A nanobody against a cyclic-phosphate processing receiver domain

The target is a cyclic-phosphate processing Receiver domain-containing protein from a marine sediment metagenome, with this sequence: MLVFILEDDPVRMEKFIRELSCDEIHHVETVDAGKELLLKNKYDLLLLDHDLGGEQMVDSWKQNTGYQLAKFIPKTQNKDTPCITHTCNPAGADNILSVLPHAIKVPFPSLNIAAIGEFVEQHKQGM

The starting binder is a nanobody of 125 residues: QVQLVESGGGSVQAGGSLRLSCAASGQISNIYLTGWFRQAPGKEREGVAALIISDGKTYYADSVKGRFTVSLDNAKNTVYLQMNSLKPEDTALYYCAAFIIFDDPKTRSIYKNYWGQGTQVTVSA

Predicted complex (target, then binder):
Amino acid sequence: MLVFILEDDPVRMEKFIRELSCDEIHHVETVDAGKELLLKNKYDLLLLDHDLGGEQMVDSWKQNTGYQLAKFIPKTQNKDTPCITHTCNPAGADNILSVLPHAIKVPFPSLNIAAIGEFVEQHKQGM
Amino acid sequence: QVQLVESGGGSVQAGGSLRLSCAASGQISNIYLTGWFRQAPGKEREGVAALIISDGKTYYADSVKGRFTVSLDNAKNTVYLQMNSLKPEDTALYYCAAFIIFDDPKTRSIYKNYWGQGTQVTVSA
């Protein structure tokens, strides 16, 4: 399982590394780095935060937000890739879902990282 | 480029103990995190214990806290899992894992996880 993670919080990233059962993680902290990887690779799972650069509750129109990356994803080979937005920003999560309707929103404190494999498998069966 | 070989699995009665070993070889200098995962029949693979190489901090799943201990012998490049007070629920295939960070010149990090082939632990009631 090849996983893409947009996350700028090193504490959350460490928890992903130690709890996520996968083969490879591509981790970015910025939208621009994320666009480059999404064009080059087909992922099995996308994990998207919204608030980047150490800011919280950031307006989605700002360039360095998960919403801006989410708007780009349909233009890539990852348009149908299973996606979870783990942001605690409710407006950011709703905006991400508006452009990625197959994504699910699970705020990070509620995210069961061990159960992510079941989510990915359910999407493969729907294909 | 990293090989992990587990050993020490077997059958034991409930309340017993086992010690798993995982020998690492190859290009091991960039290992960021090492640890143990397990997979019971019909379940997903779950993290059991982890050790951060740089500072030695350890993490445990709630189901094994106080019973399992992860440790590292740097001289032998071997990570251990001491499993005490074993329960039938601990029956699983146990995998050693090593997370390696690959150098990337930009604002991205690539974490590649290497897995052993697993060692079976069976705990009878």

Every structure and binding outcome here comes from computation rather than experiment. Residues are numbered sequentially along each chain, without an antibody numbering scheme.

The site runs from a target helix bearing M13, E14, I17, R18 and E19, through a loop containing C22 and D23, into a strand spanning E24 to V28. The binder's CDR3 loop lies alongside, with backbone hydrogen bonds from its S109, Y111 and N113 to target H27, I25 and D23, respectively. Binder Y32 and L33 in CDR1, Y59 in CDR2, F99 in CDR3 and F37 in the framework rest against the helix. Each variant is compared with the parent sequence, the best design so far, which at first is the starting binder.

The first variant changes Y to E at position 59 and T to I at position 107. The predicted verdict is destabilizing for binding. Binder Y59 hydrogen-bonds to target E14 and lies against R18, while T107 in CDR3 only grazes the target around T30 and A33. Glutamate at 59 may repel target E14, although the variant cannot be placed reliably enough to show this. Neither edit is kept.

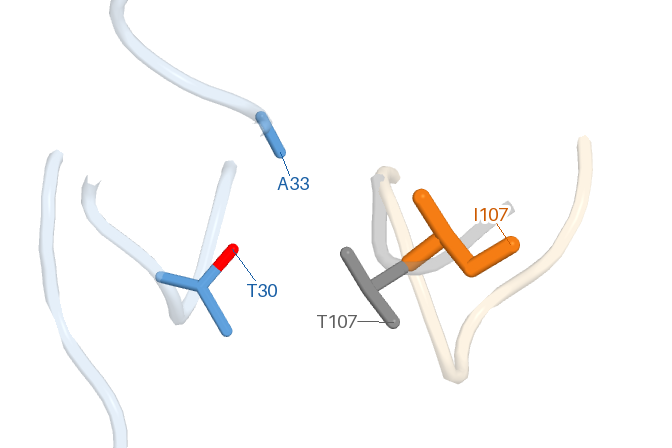
T to I at position 107 near target T30 and A33, with the old side chain gray, the new one orange and target residues blue. Each close-up shows one of several predicted models, with close polar atoms joined by dashes; the text counts only contacts that most of the models share.

Changing Y to W at position 32 and L to W at position 33 seems to hurt predicted binding badly. In the parent sequence, Y32 hydrogen-bonds to target E14 and touches I17, and binder L33 meets target R18. The new contacts are uncertain, but adjacent indole rings may be too bulky against the helix. Both edits are dropped.

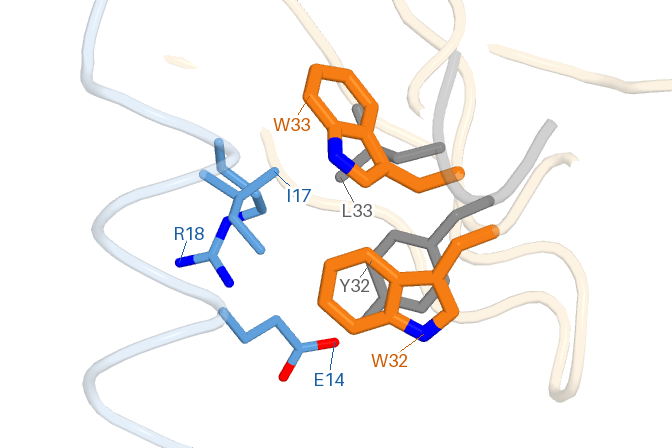
Y to W at position 32 and L to W at position 33, with target E14, I17 and R18.

For L to Y at position 33, I to R at position 110 and Y to L at position 111, the computed outcome is a loss. Binder Y111 spans helix and strand, touching target M13, I17, I25 and H27, while binder I110 rests on target E24 and H26. Leucine probably covers less of that surface than tyrosine, though any of the edits could be responsible. The parent sequence stands.

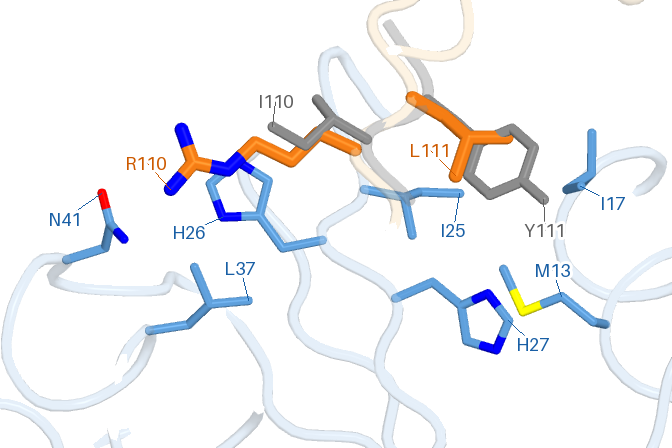
Y to L at position 111 and I to R at position 110, with target residues including M13, I17, I25, H26 and H27.

Another variant pairs Y to L at position 111 with N to D at position 113, and is predicted to be strongly destabilizing for binding. The side chain of binder N113 hydrogen-bonds to the backbone of target C22 and lies against D23. Aspartate lacks the amide's hydrogen-bond donor and could repel target D23, perhaps compounding the loss of the ring at 111. The variant is set aside.

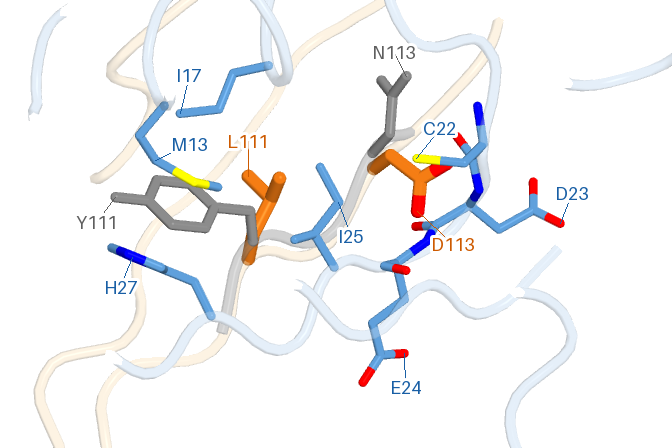
Y to L at position 111 and N to D at position 113, laid onto the parent's pose, with target residues including I17, C22, D23 and I25.

Changing I to L at position 110 and K to I at position 112 appears to hurt modelled binding. Binder K112 only brushes target D23 and E24, but its charge may complement these acids. Leucine at 110 shifts a branch point, which could spoil the fit against target E24 and H26. No dependable pose separates these explanations, and neither edit stays.

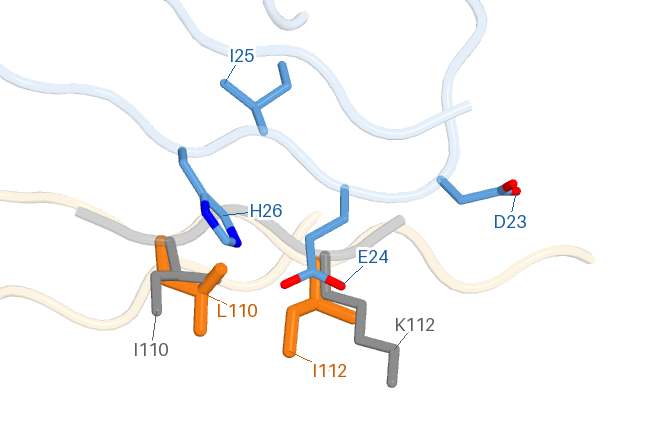
I to L at position 110 and K to I at position 112, beside target D23 through H26.

The predicted outcome for Y to Q at position 59, I to V at position 110 and N to V at position 113 is a large loss. The variant gives up the phenol that bonds to target E14 and the amide that bonds to target C22, and shortens the side chain over target E24 and H26. These costs may add up, and the parent sequence is retained.

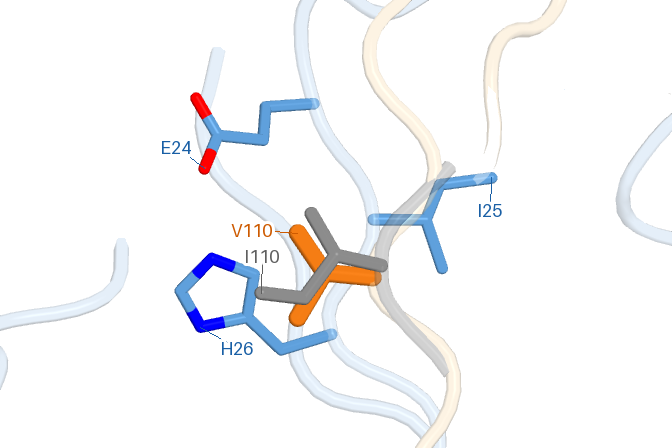
I to V at position 110, with target E24, I25 and H26.

With S to R at position 109 and K to N at position 112, the computed verdict is strongly destabilizing for binding. Binder S109 bonds to target H27 through its backbone, which arginine could also do, and binder K112 hardly reaches the target. The old contacts therefore do not explain so large an effect, and the new ones are unresolved. Both edits are discarded.

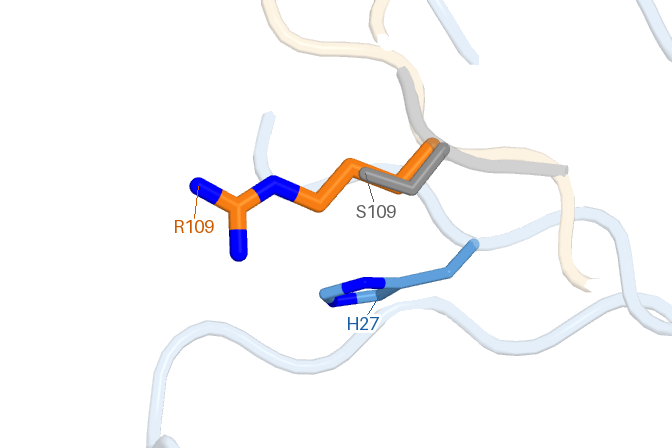
S to R at position 109, beside target H27.

Changing I to A at position 52 and N to S at position 113 seems to weaken predicted binding greatly. Binder I52, in CDR2, makes only glancing contact with target E14. Serine at 113 may be too short to reach the backbone of target C22 as asparagine does, though trimming position 52 could also matter. The parent sequence is unchanged.

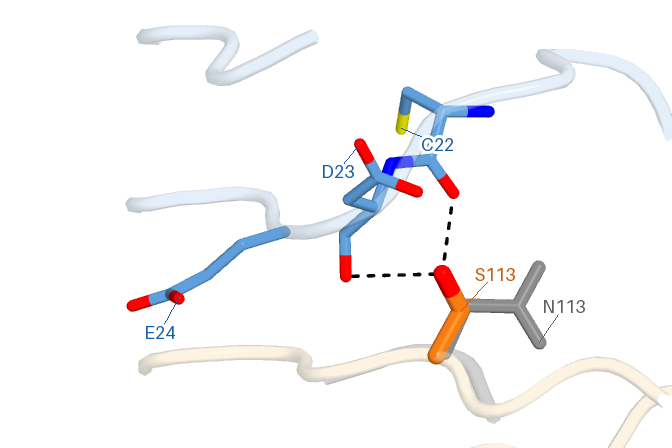
N to S at position 113, with target C22, D23 and E24.

For I to N at position 110 and N to Y at position 113, the modelled outcome is a loss. A polar amide replaces the hydrocarbon lying on target E24 and H26, and a large ring replaces the amide at target C22. Poorer packing on the strand or crowding at the loop are plausible causes, but the model settles on no clear arrangement. Neither edit is carried forward.

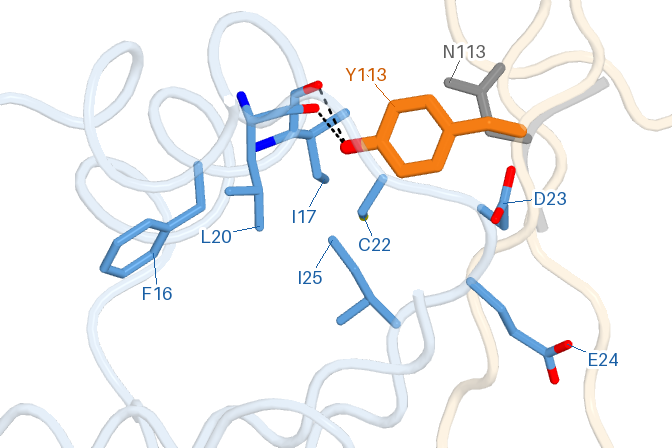
N to Y at position 113, with target residues including I17, L20, C22 and D23.

The next variant changes Y to R at position 32, F to L at position 99 and Y to R at position 111. It is predicted to be destabilizing for binding. Each of the original rings touches target I17, and charged arginines are probably poor partners for that nonpolar side chain. The effect of leucine at 99 cannot be separated from theirs, and the variant is dropped.

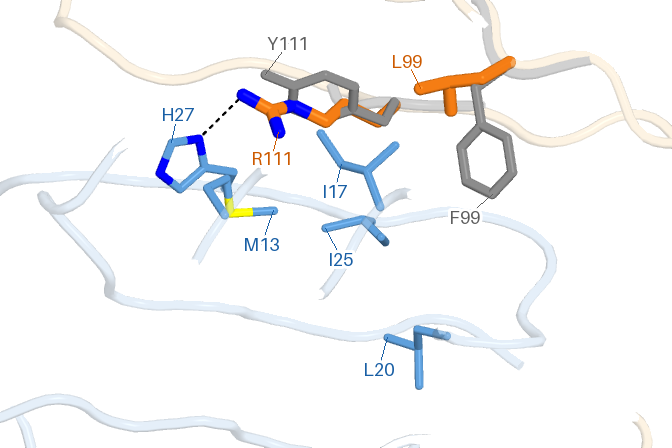
Y to R at position 111 and F to L at position 99, with target M13, I17, L20, I25 and H27.

Changing T to G at position 107 and N to I at position 113 seems to help predicted binding. Binder I113 loses the side-chain hydrogen bond to target C22 but keeps the backbone bond to D23, and its packing extends from target C22 through I25. Binder G107 still only skims the surface, while its neighbor R108 gains contact with target A33. Broader packing may outweigh the lost bond. Yet the variant with the similar valine at 113 fares badly, so exact shape or the accompanying edits must matter. Both edits enter the parent sequence.

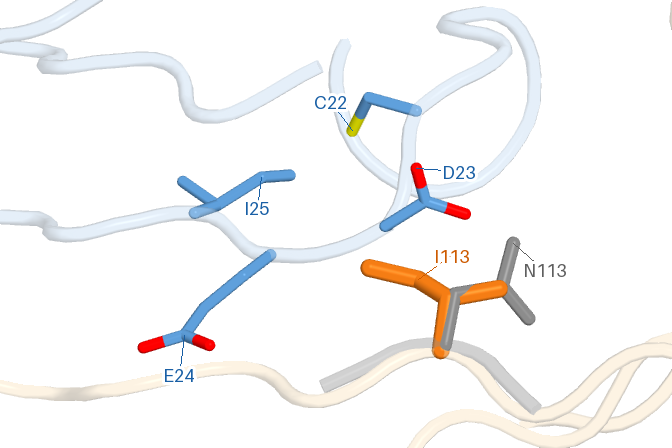
N to I at position 113, with target C22, D23, E24 and I25.

Against this new parent sequence, the computed outcome for S to L at position 109 and I to F at position 113 is a large loss. Both positions make backbone hydrogen bonds, to target H27 and D23 respectively. Larger side chains might push that pairing apart, though there is no trustworthy pose to confirm it. The binder keeps S109 and I113.

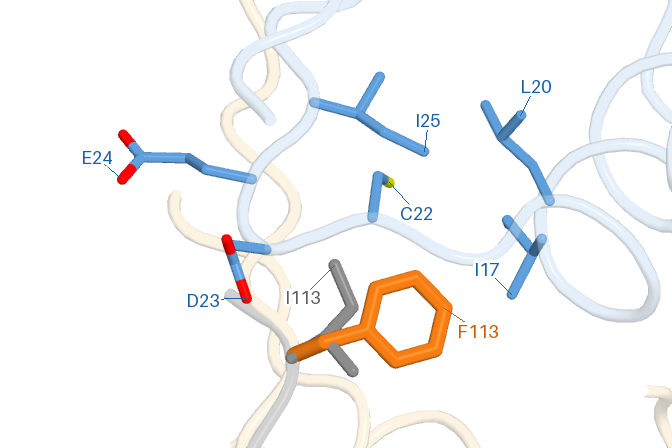
I to F at position 113, with target I17, L20 and C22 through I25.

A variant with L to W at position 33 and I to V at position 110 is predicted to be strongly destabilizing for binding. In the current parent sequence L33 merely grazes target I17, while binder I110 still lies on target E24 and H26. Excess bulk at 33 or reduced packing at 110 could be the cause, as each edit also occurs in an earlier large loss. Neither is kept.

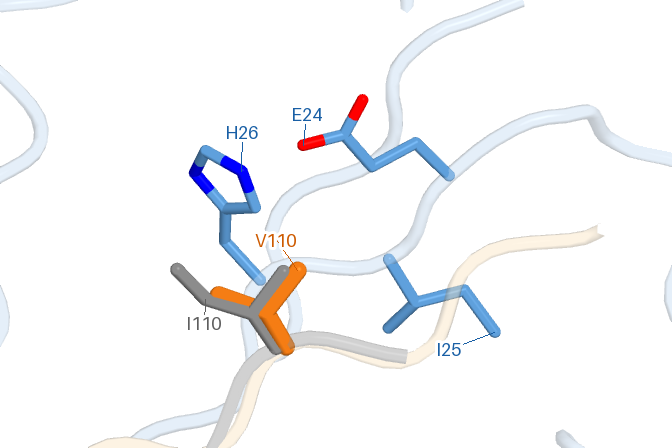
I to V at position 110, beside target E24, I25 and H26.

Changing Y to F at position 32 and I to E at position 110 appears to hurt modelled binding severely. Binder Y32 now touches target I17 without its earlier hydrogen bond, a role phenylalanine could plausibly fill. Suspicion falls more on glutamate at 110, which would bring negative charge next to target E24. The parent sequence stands.

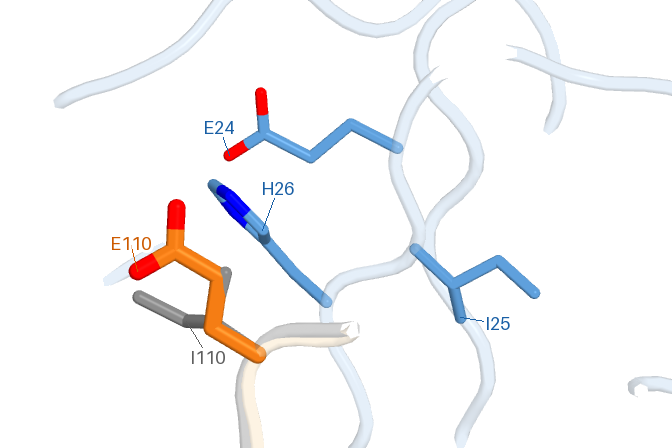
I to E at position 110, with target E24, I25 and H26.

The predicted outcome for I to L at position 101 and F to L at position 102 is a gain. Neither CDR3 position makes lasting contact with the target before or after, and binder Y111 even loses its packing against target H27. The contacts do not explain the gain, although an effect on loop shape is possible. Both edits are carried forward.

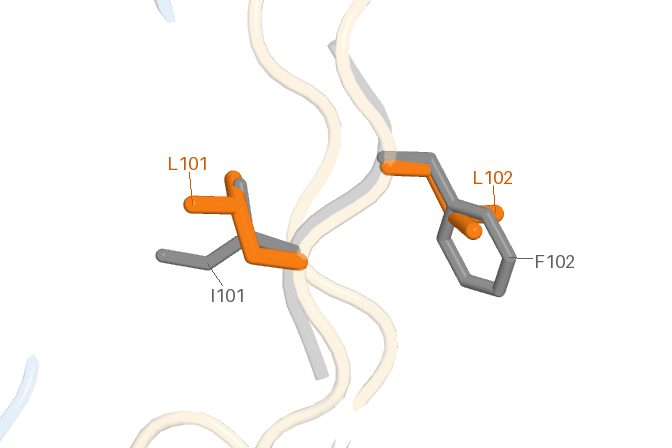
I to L at position 101 and F to L at position 102, with no target residue near enough to be drawn.

With I to T at position 28, F to V at position 99 and D to E at position 104, the computed verdict is strongly stabilizing for binding. Binder V99 keeps the contact with target I17, while positions 28 in CDR1 and 104 in CDR3 still have no persistent target partner. Elsewhere, binder L33 and A50 gain packing against target R18, and binder Y111 regains target H27. A smaller residue at 99 may let the surfaces settle together. Leucine there belongs to a losing variant, however, perhaps because of its arginines, and no variant isolates valine. All three edits are kept.

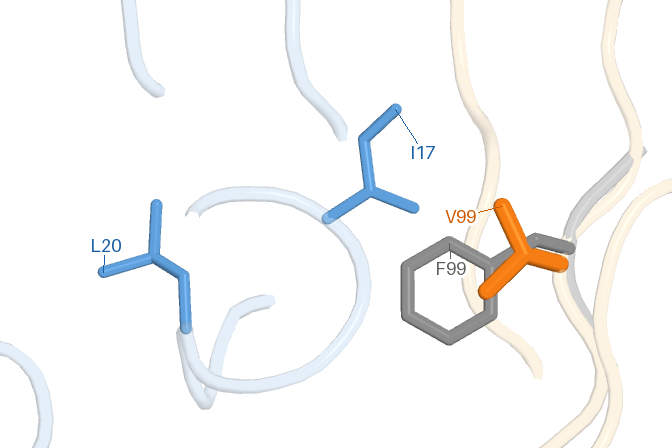
F to V at position 99, with target I17 and L20.

This variant is the best overall, with a confidently modelled interface and a predicted outcome far better than the starting binder's. It carries T28, V99, L101, L102, E104, G107 and I113, and its sequence is: QVQLVESGGGSVQAGGSLRLSCAASGQTSNIYLTGWFRQAPGKEREGVAALIISDGKTYYADSVKGRFTVSLDNAKNTVYLQMNSLKPEDTALYYCAAVILLDEPKGRSIYKIYWGQGTQVTVSA

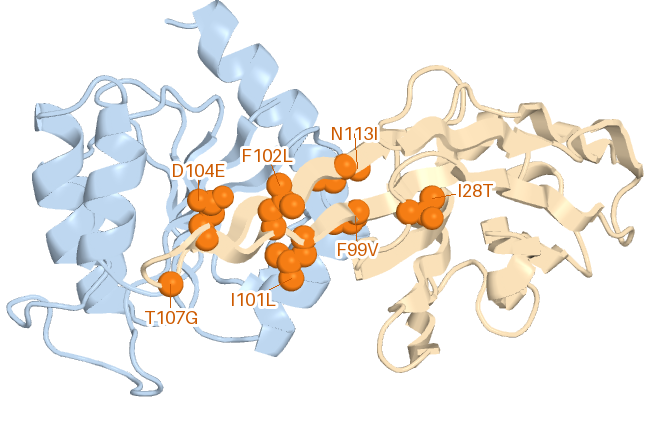
The whole final complex, with the target pale blue, the binder pale orange and side chains that differ from the start as orange spheres.

The predictions favor a binder whose CDR3 backbone pairs with target H27, I25 and D23. Along that stretch they favor a small serine at 109, isoleucine at 110 over target E24 and H26, tyrosine at 111 bridging helix and strand, lysine at 112 beside target E24, and isoleucine at 113 against the loop. On the helix, they favor binder Y32 and a compact V99 at target I17, binder L33 at target R18, and binder Y59 hydrogen-bonded to target E14. The final model also has salt bridges from binder K106 and R108 to target E36, though no variant tests those residues.

The predictions disfavor variants that put acids next to target E14, D23 or E24, arginines around target I17, or bulkier side chains at binder positions 33 and 109. The same holds for a ring at 113 and for every tested replacement of binder I110 or Y111. Since each variant combines edits, these preferences are inferences. Together they point to preserving the backbone pairing and the tyrosines, and fitting moderately sized nonpolar side chains around them.